# Fitting a nanobody to PqqD

A lone tryptophan stands out among the aliphatic side chains, phenylalanines and charged residues at this site on the target, pyrroloquinoline quinone biosynthesis protein D (PqqD). The binder is a nanobody, with recognition loops called CDRs. All structures and outcomes here are computed, and none has been confirmed by experiment.

Target sequence: MTADTAKEADTTPAATPPWRPALAPPRRPPALAPAVHFRHDRVRDADLLVLPERVVVLRGTAGEILRLCDGIRDVDAIVADLAGRFPGAPVATEVPAFLGRLRREGWLR

Starting binder: QVQLQESGGGLVQPGGSLRLSCAASGFTVNDYNMYWVRQAPGEGREWVSVINRGSGTAYYADSVKGRFTIARDNVKNTLYLLMDSLKSDDTAVYYCAASKSFFMLDDDTAHWGQGTQVTVSS

Computed backbone of the complex, before any changes:
Amino acid sequence: MTADTAKEADTTPAATPPWRPALAPPRRPPALAPAVHFRHDRVRDADLLVLPERVVVLRGTAGEILRLCDGIRDVDAIVADLAGRFPGAPVATEVPAFLGRLRREGWLR
Amino acid sequence: QVQLQESGGGLVQPGGSLRLSCAASGFTVNDYNMYWVRQAPGEGREWVSVINRGSGTAYYADSVKGRFTIARDNVKNTLYLLMDSLKSDDTAVYYCAASKSFFMLDDDTAHWGQGTQVTVSS
């Protein structure tokens, strides 16, 4: 048997995330736009991101980002939280890109 | 064509162990972030574990940490979930999934299996 057993993350907390915006002005803490709602749907038994034109069913780890979009945490705080929970994952690149895309689409403010 | 096929589910007593398998075809498991996601009766789907593409670093939801182990076999192109110390709360349909994005938002860019039932009952 040649199964590649996954290595657990290092027991030492992840080091400072490799990504940090260089001296940019503080960005507005992300929050869902007024027309966008994050809710649990009892009929589907699923967490949903409800948009004006459609509904997105959340099944993977993107919901972890959306739960931190509380209008209080800035992007650096969101990245730091997720980097601690997912050491070695592409948090520093994927999280800001994800949030930027949702802002461009009008889903975050 | 891309397919994921889960197997290994079944009925087990509390404290027991199971190993789930997810055989992949049409793509290489090493090139994707590979997930186990479960759906318990009356609840939404929740991610359980993910193994990072390439590196093989593993991540676990708090509810399963220390009890479950995700593993990847690049030769057989198969993902595993080794479940120990099973509890009734682990009863669910378990799905295998693959995505190029670590933070997966929507199904339309991910590949999903059909699910395998795990029932923990005395």

Numbering is sequential along each chain and follows no antibody scheme. Each variant is made from the current lead, the best design so far.

## p.Ser101Thr + p.Thr109Ser

In binder CDR3, Ser101 grazes target Glu94, while Thr109 has no lasting contact. Would these edits hurt the binder's predicted grip?

Result: No, they should improve it, and both are kept. Thr101 still only grazes the target, Ser109 finds no steady partner, and binder Asp107 stops resting against target Arg59. The contacts do not explain the gain.

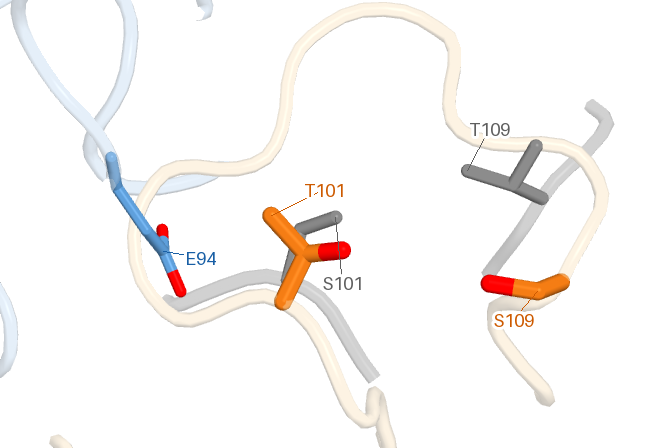
Edits p.Ser101Thr + p.Thr109Ser with target Glu94, showing old side chains in gray, new ones in orange and target residues in blue. These views use one predicted model apiece and draw its polar contacts as dashes; the text follows the consensus of the predictions, so the two can differ.

## p.Leu105Arg

Binder Leu105, in CDR3, lies against target Val56, Leu58, Ala62 and Phe98. With arginine here, would you expect a stronger or weaker binder?

Result: Weaker, by prediction, so the current lead stands. No reliable binding geometry emerges. Placing a charge beside nonpolar residues may be costly in this particular sequence background.

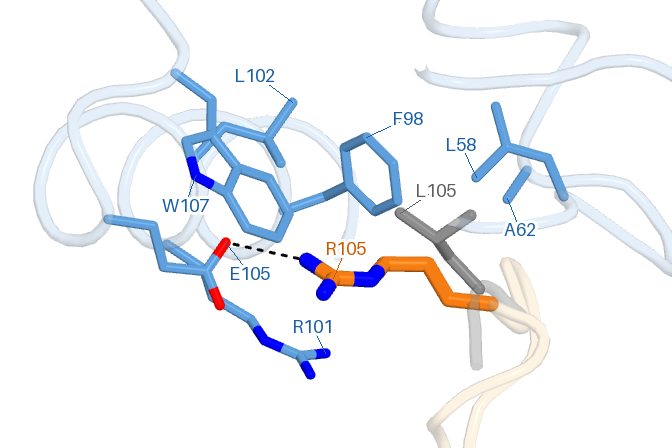
Edit p.Leu105Arg among target residues including Leu58, Phe98, Glu105 and Trp107.

## p.Tyr59Gly

Binder Tyr59, in CDR2, covers target Phe86, Pro87 and Ala89 and hydrogen-bonds to the backbone of the latter two. Does glycine undermine what the current lead does well?

Result: Yes, predicted binding falls sharply, and the edit is dropped. The binder cannot be placed with confidence, probably because glycine offers the target loop neither a ring nor a hydroxyl.

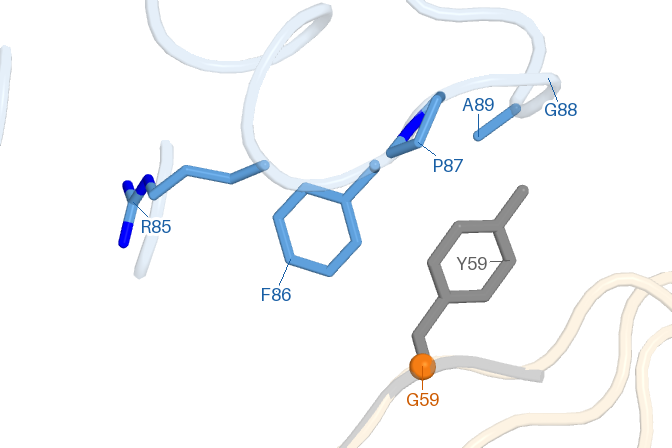
Edit p.Tyr59Gly, overlaid on the earlier pose, beside target Arg85 through Ala89.

## p.Thr101Asn + p.Leu105Ile

Binder Thr101 brushes target Glu94, and binder Leu105 meets target Val56, Leu58, Ala62 and Phe98. Following these CDR3 edits, how does the binder compare with the current lead?

Result: It is predicted to bind worse, and neither edit stays. Asn101 skims target Glu94 and Arg101, while Ile105 keeps only target Leu58 and Ala62. Isoleucine branches nearer the backbone and may span the patch less well, though either edit could be responsible.

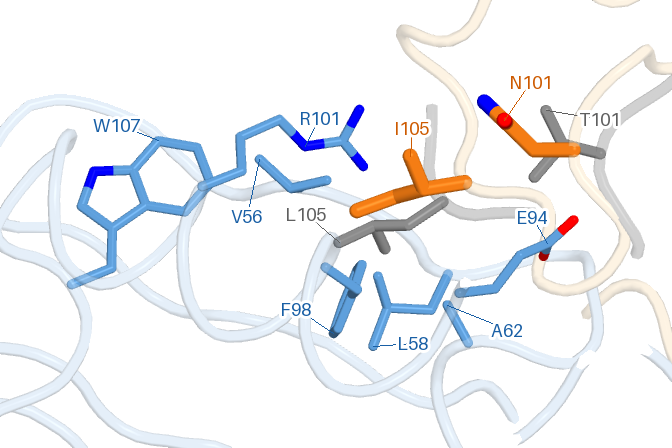
Edits p.Thr101Asn + p.Leu105Ile near target Val56, Leu58, Ala62, Glu94 and Phe98.

## p.Tyr59Leu

Binder Tyr59 supplies both packing and hydrogen bonds to the target loop around Pro87. Would a leucine variant be expected to bind more weakly than the current lead, or more strongly?

Result: Far more weakly, the prediction says, so tyrosine stays. No dependable pose is found, which suggests that hydrophobic bulk alone cannot replace the flat ring and its hydroxyl.

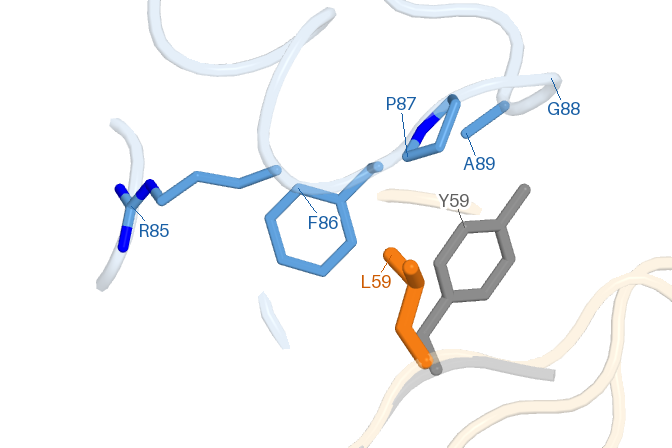
Edit p.Tyr59Leu, overlaid on the earlier pose, beside target Arg85 through Ala89.

## p.Phe103Leu

Binder Phe103, in CDR3, nestles among target Thr61, Ile65, Phe86, Val91, Glu94 and Val95, its backbone hydrogen-bonding to Glu94. Rank the leucine variant against the current lead: which should bind more strongly?

Result: The current lead, by a wide predicted margin. The discarded variant has an uncertain placement. Smaller, nonplanar leucine may fill this largely helical pocket poorly.

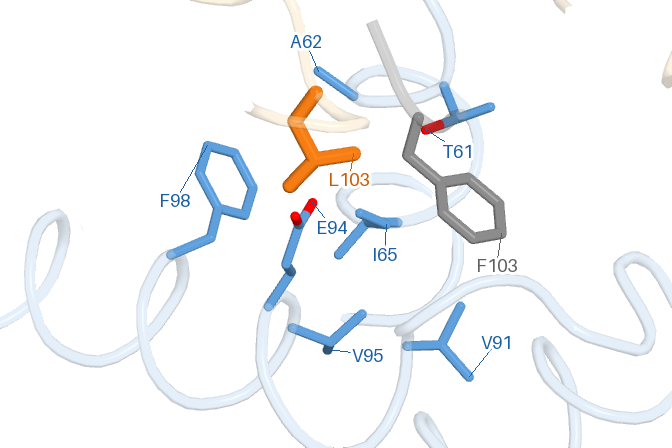
Edit p.Phe103Leu near target Thr61, Ile65, Val91, Glu94 and Val95.

## p.Phe102Tyr + p.Phe103Val

Binder Phe102 leans on target Phe86, Ala89 and Pro90, and its backbone hydrogen-bonds to target Thr61 and Glu94. Its neighbor Phe103 fills the pocket. Would these edits hurt the binder's grip?

Result: Yes, they are predicted to weaken it greatly, and both are dropped. No convincing complex forms. Valine may leave the pocket underfilled, but the added hydroxyl at 102 cannot be judged separately.

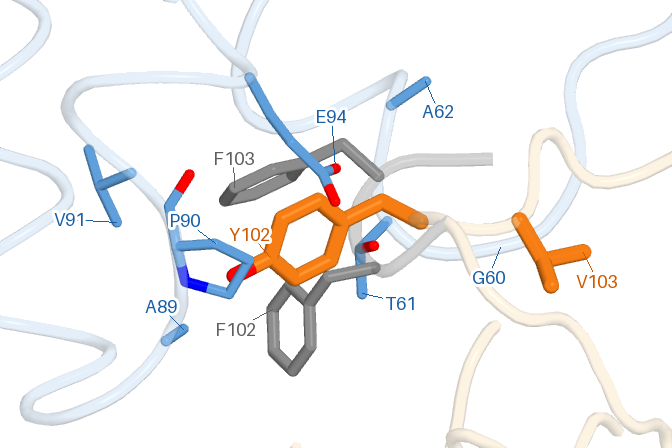
Edits p.Phe102Tyr + p.Phe103Val, overlaid on the earlier pose, near target Thr61, Ala89, Pro90 and Glu94.

## p.Thr101Val + p.Phe103Tyr + p.Leu105Phe

Binder Thr101 just reaches target Glu94, while binder Phe103 and Leu105 occupy the pocket and the nonpolar patch. With all three edited, would you expect a stronger or weaker binder?

Result: Much weaker, as computed, and the current lead holds. The pose is unresolved. A buried hydroxyl at 103 or a rigid ring at 105 could clash, though no single cause is isolated.

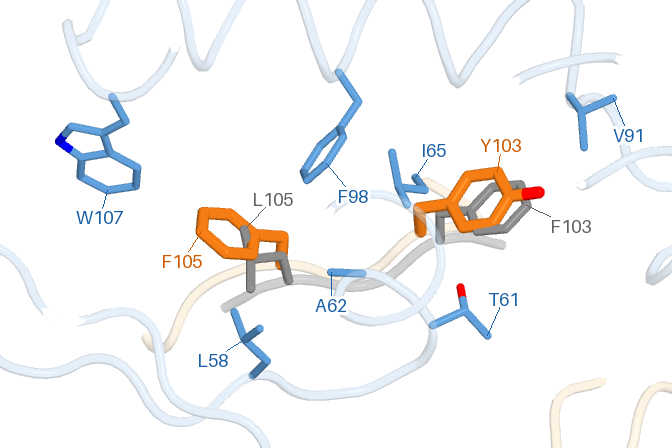
Edits p.Phe103Tyr + p.Leu105Phe near target Leu58, Ile65, Phe98 and Trp107.

## p.Asn52Pro + p.Thr57His + p.Leu105Arg

In binder CDR2, Asn52 hydrogen-bonds to the backbone of target Gly88, and Thr57 grazes target Pro87. Binder Leu105 covers the patch around target Phe98. Do these edits undermine what the current lead does well?

Result: No, they build on it in the prediction, and all three carry forward. Pro52 rests on target Gly88 and Ala89, and His57 on target Pro87. Arg105 lies along target Val56, Leu58, Phe98, Arg101 and Trp107 and forms a salt bridge with target Glu105, despite the like charge of Arg101.

Binder Met104 and Asp106 gain backbone hydrogen bonds with target Arg59 and Val57, respectively, while binder Trp47 loses target Glu64 and Phe86. Since arginine alone fares worse, the CDR2 edits may allow a seating that satisfies both its nonpolar stem and its charged tip.

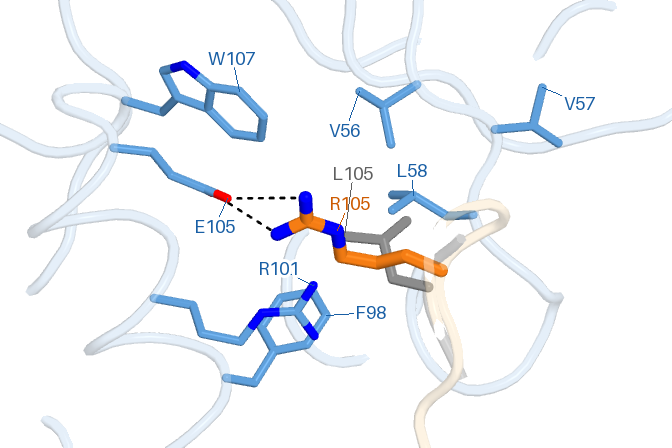
Edit p.Leu105Arg near target Val56, Phe98, Arg101, Glu105 and Trp107.

## p.Gly56Ser

Binder Gly56, in CDR2, makes no consistent contact. With serine here, how does the binder compare with the current lead?

Result: It is predicted to bind better and becomes the current lead. Ser56 also lacks a steady partner, and binder Trp112 loses contact with target Arg59. The contacts give no explanation, though serine might restrain the loop.

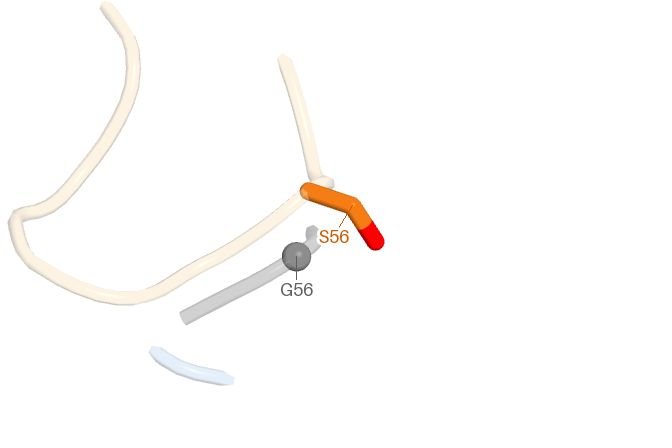
Edit p.Gly56Ser, with no target residue close enough to draw.

## p.Asp106Ile

Binder Asp106, in CDR3, adjoins target Val56 and Val57, hydrogen-bonding to the Val57 backbone through both its main chain and its side chain. Would an isoleucine variant be expected to bind more weakly or more strongly?

Result: Far more weakly, by prediction, so aspartate stays. No trustworthy pose remains. Isoleucine's side chain cannot hydrogen-bond, which may loosen the pairing with this target strand.

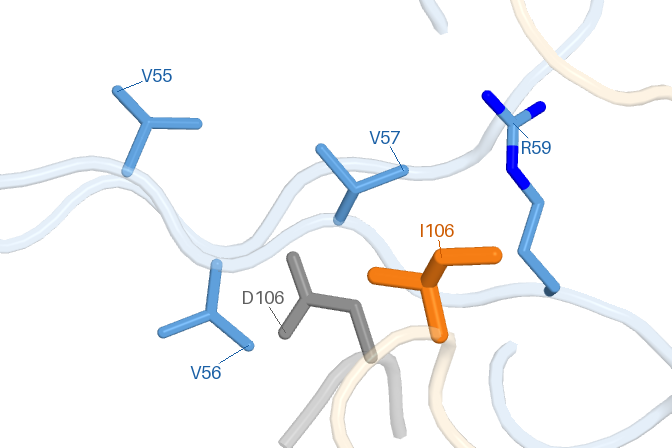
Edit p.Asp106Ile beside target Val55, Val56, Val57 and Arg59.

## p.Arg105Gln

Binder Arg105 stretches across the patch containing target Phe98 and Trp107 and pairs with target Glu105. Rank the glutamine variant against the current lead: which should bind more strongly?

Result: The current lead is predicted to be far stronger and is retained. The variant's position is uncertain. Shorter, neutral glutamine cannot form the salt bridge and probably covers less of the patch.

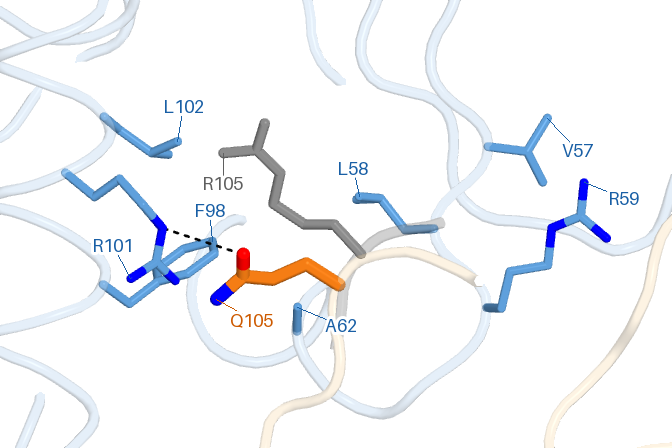
Edit p.Arg105Gln near target Leu58, Ala62, Phe98 and Arg101.

## p.Phe103Arg

Binder Phe103 now sits among target Thr61, Ala62, Ile65, Val91, Glu94 and Val95. Would arginine hurt the binder's grip?

Result: Yes, modelled binding weakens severely, and the edit is rejected. No clear pose emerges. Burying a charge in this mostly nonpolar pocket probably costs more than nearby target Glu94 could repay.

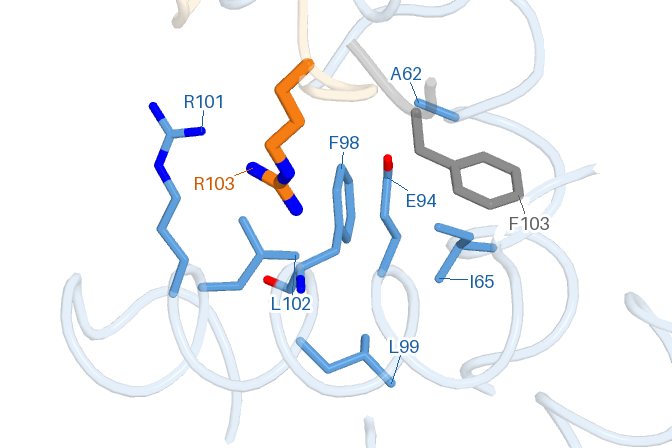
Edit p.Phe103Arg, overlaid on the earlier pose, near target Ala62, Ile65, Glu94 and Phe98.

## p.Pro52Asn + p.Arg53Lys + p.Asp108Leu

In binder CDR2, Pro52 contacts target Gly88 and Ala89, while Arg53 has no steady partner. In CDR3, Asp108 forms a salt bridge with target Arg101. Would you expect these edits to give a stronger or weaker binder?

Result: Weaker, as predicted, and none is kept. Asn52 hydrogen-bonds to the backbone of target Gly88, Lys53 stays unengaged, and Leu108 merely rests against target Arg101. Binder His57 and Met104 lose target Pro87 and Arg59, respectively, although binder Tyr35 gains target Thr61. The lost salt bridge and reduced CDR2 packing may both contribute.

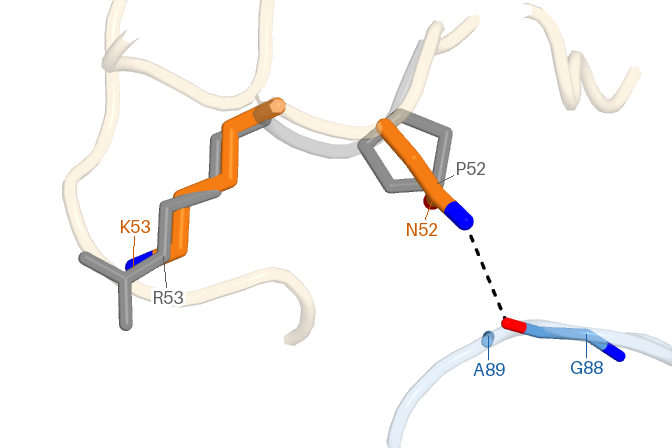
Edits p.Pro52Asn + p.Arg53Lys near target Gly88 and Ala89, with the old binder overlaid on the new pose.

## p.Pro52Met + p.Phe102Trp + p.Asp108Trp

Binder Pro52 and Phe102 together cover the target loop from Gly88 to Pro90, and binder Asp108 pairs with target Arg101. Do these larger side chains undermine what the current lead does well?

Result: Yes, predicted binding drops steeply, and all three are discarded. The binder has no reliable placement. Crowding and the loss of a favorable charge are plausible causes that cannot be separated here.

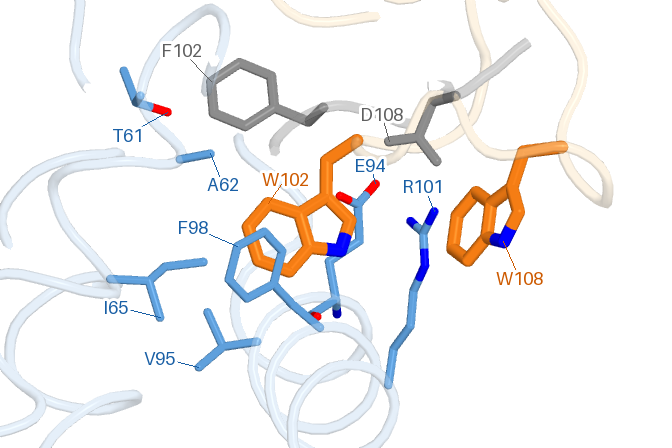
Edits p.Phe102Trp + p.Asp108Trp, overlaid on the earlier pose, near target Thr61, Glu94, Phe98 and Arg101.

## p.Phe103Met

The ring of binder Phe103 presses against target Ile65, Val91 and Val95 in the pocket. Would a methionine variant be expected to bind more weakly or more strongly?

Result: Much more weakly, as computed, so phenylalanine stays. The pose is uncertain. Methionine is hydrophobic, but its flexible chain probably cannot reproduce a broad, rigid ring.

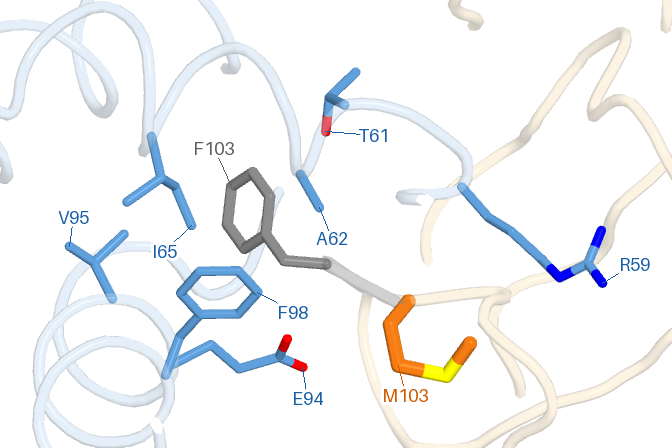
Edit p.Phe103Met, overlaid on the earlier pose, near target Thr61, Ile65, Glu94 and Val95.

## p.Phe103Trp

Binder Phe103 fits between the target's helical stretches around Ile65 and Val95. Rank the tryptophan variant against the current lead: which should bind more strongly?

Result: The current lead, by a large predicted margin, so it stays. No convincing pose is found for the variant. Aromatic character alone seems insufficient, and the double ring may be too large.

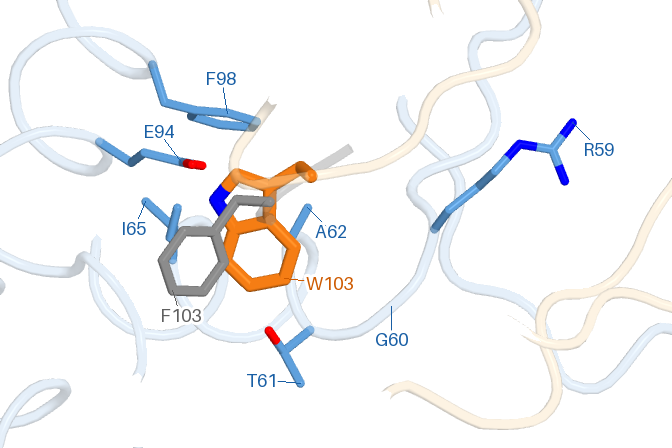
Edit p.Phe103Trp, overlaid on the earlier pose, near target Thr61, Ala62, Ile65 and Phe98.

## p.Met104Ser

Binder Met104, in CDR3, lies against target Arg59, and their backbones hydrogen-bond. Would serine hurt the binder's grip?

Result: No, it is predicted to improve it greatly, and the edit is kept. Ser104 retains the backbone bond without the packing. Binder Tyr35 and Trp112 now close against target Arg59, and binder Arg105 hydrogen-bonds to it through its own backbone while losing target Leu58. The smaller side chain may let the surrounding binder settle around that target arginine.

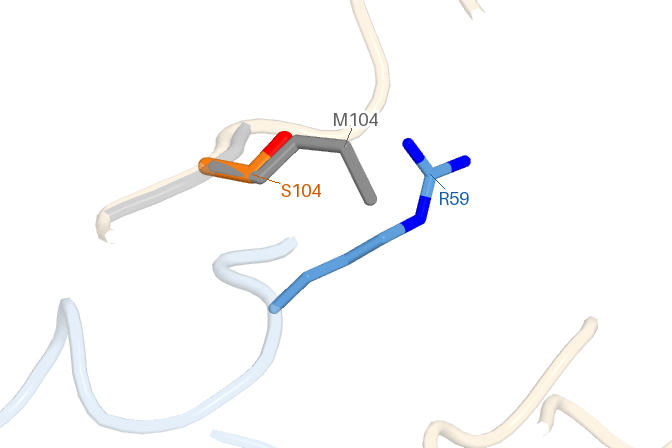
Edit p.Met104Ser beside target Arg59.

## p.Asp106Pro

Binder Asp106 touches target Val57 and hydrogen-bonds to its backbone. With proline here, how would predicted binding compare with the current lead?

Result: It is predicted to be far worse, and the edit is dropped. No dependable complex emerges. Proline lacks both a backbone amide hydrogen and a polar side chain, so it probably disrupts the strand pairing.

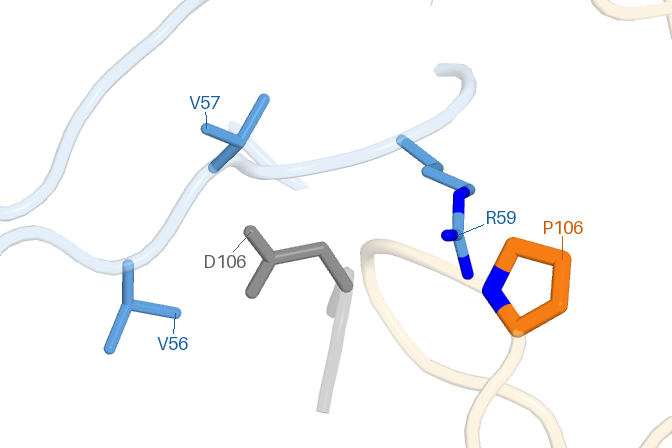
Edit p.Asp106Pro, overlaid on the earlier pose, beside target Val56, Val57 and Arg59.

## What this target wants from a binder

The best design, predicted to bind far better than the start, carries p.Asn52Pro + p.Gly56Ser + p.Thr57His + p.Ser101Thr + p.Met104Ser + p.Leu105Arg + p.Thr109Ser.

Final binder: QVQLQESGGGLVQPGGSLRLSCAASGFTVNDYNMYWVRQAPGEGREWVSVIPRGSSHAYYADSVKGRFTIARDNVKNTLYLLMDSLKSDDTAVYYCAASKTFFSRDDDSAHWGQGTQVTVSS

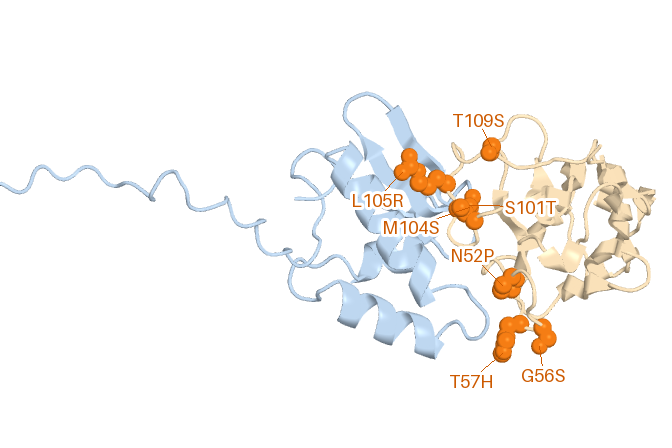
The final complex, with the target pale blue, the binder pale orange and side chains that differ from the start as orange spheres.

The predictions favor an interface centered on binder CDR3: phenylalanine at 103 for the pocket, a small serine at 104 beside target Arg59, and aspartate at 106 to pair with the target strand. Arginine at 105 combines nonpolar packing with a salt bridge, but is favored only in the company of binder Pro52 and His57. Binder Asp107 and Asp108 complement the target's arginines, while binder Pro52, His57, Tyr59 and Phe102 cover the target loop from Phe86 to Pro90.

The predictions disfavor smaller, larger, flexible or charged replacements for binder Phe103, glycine or leucine at 59, glutamine at 105, and isoleucine or proline at 106. Overall, they favor close shape matching and intact backbone hydrogen bonds over added hydrophobic bulk.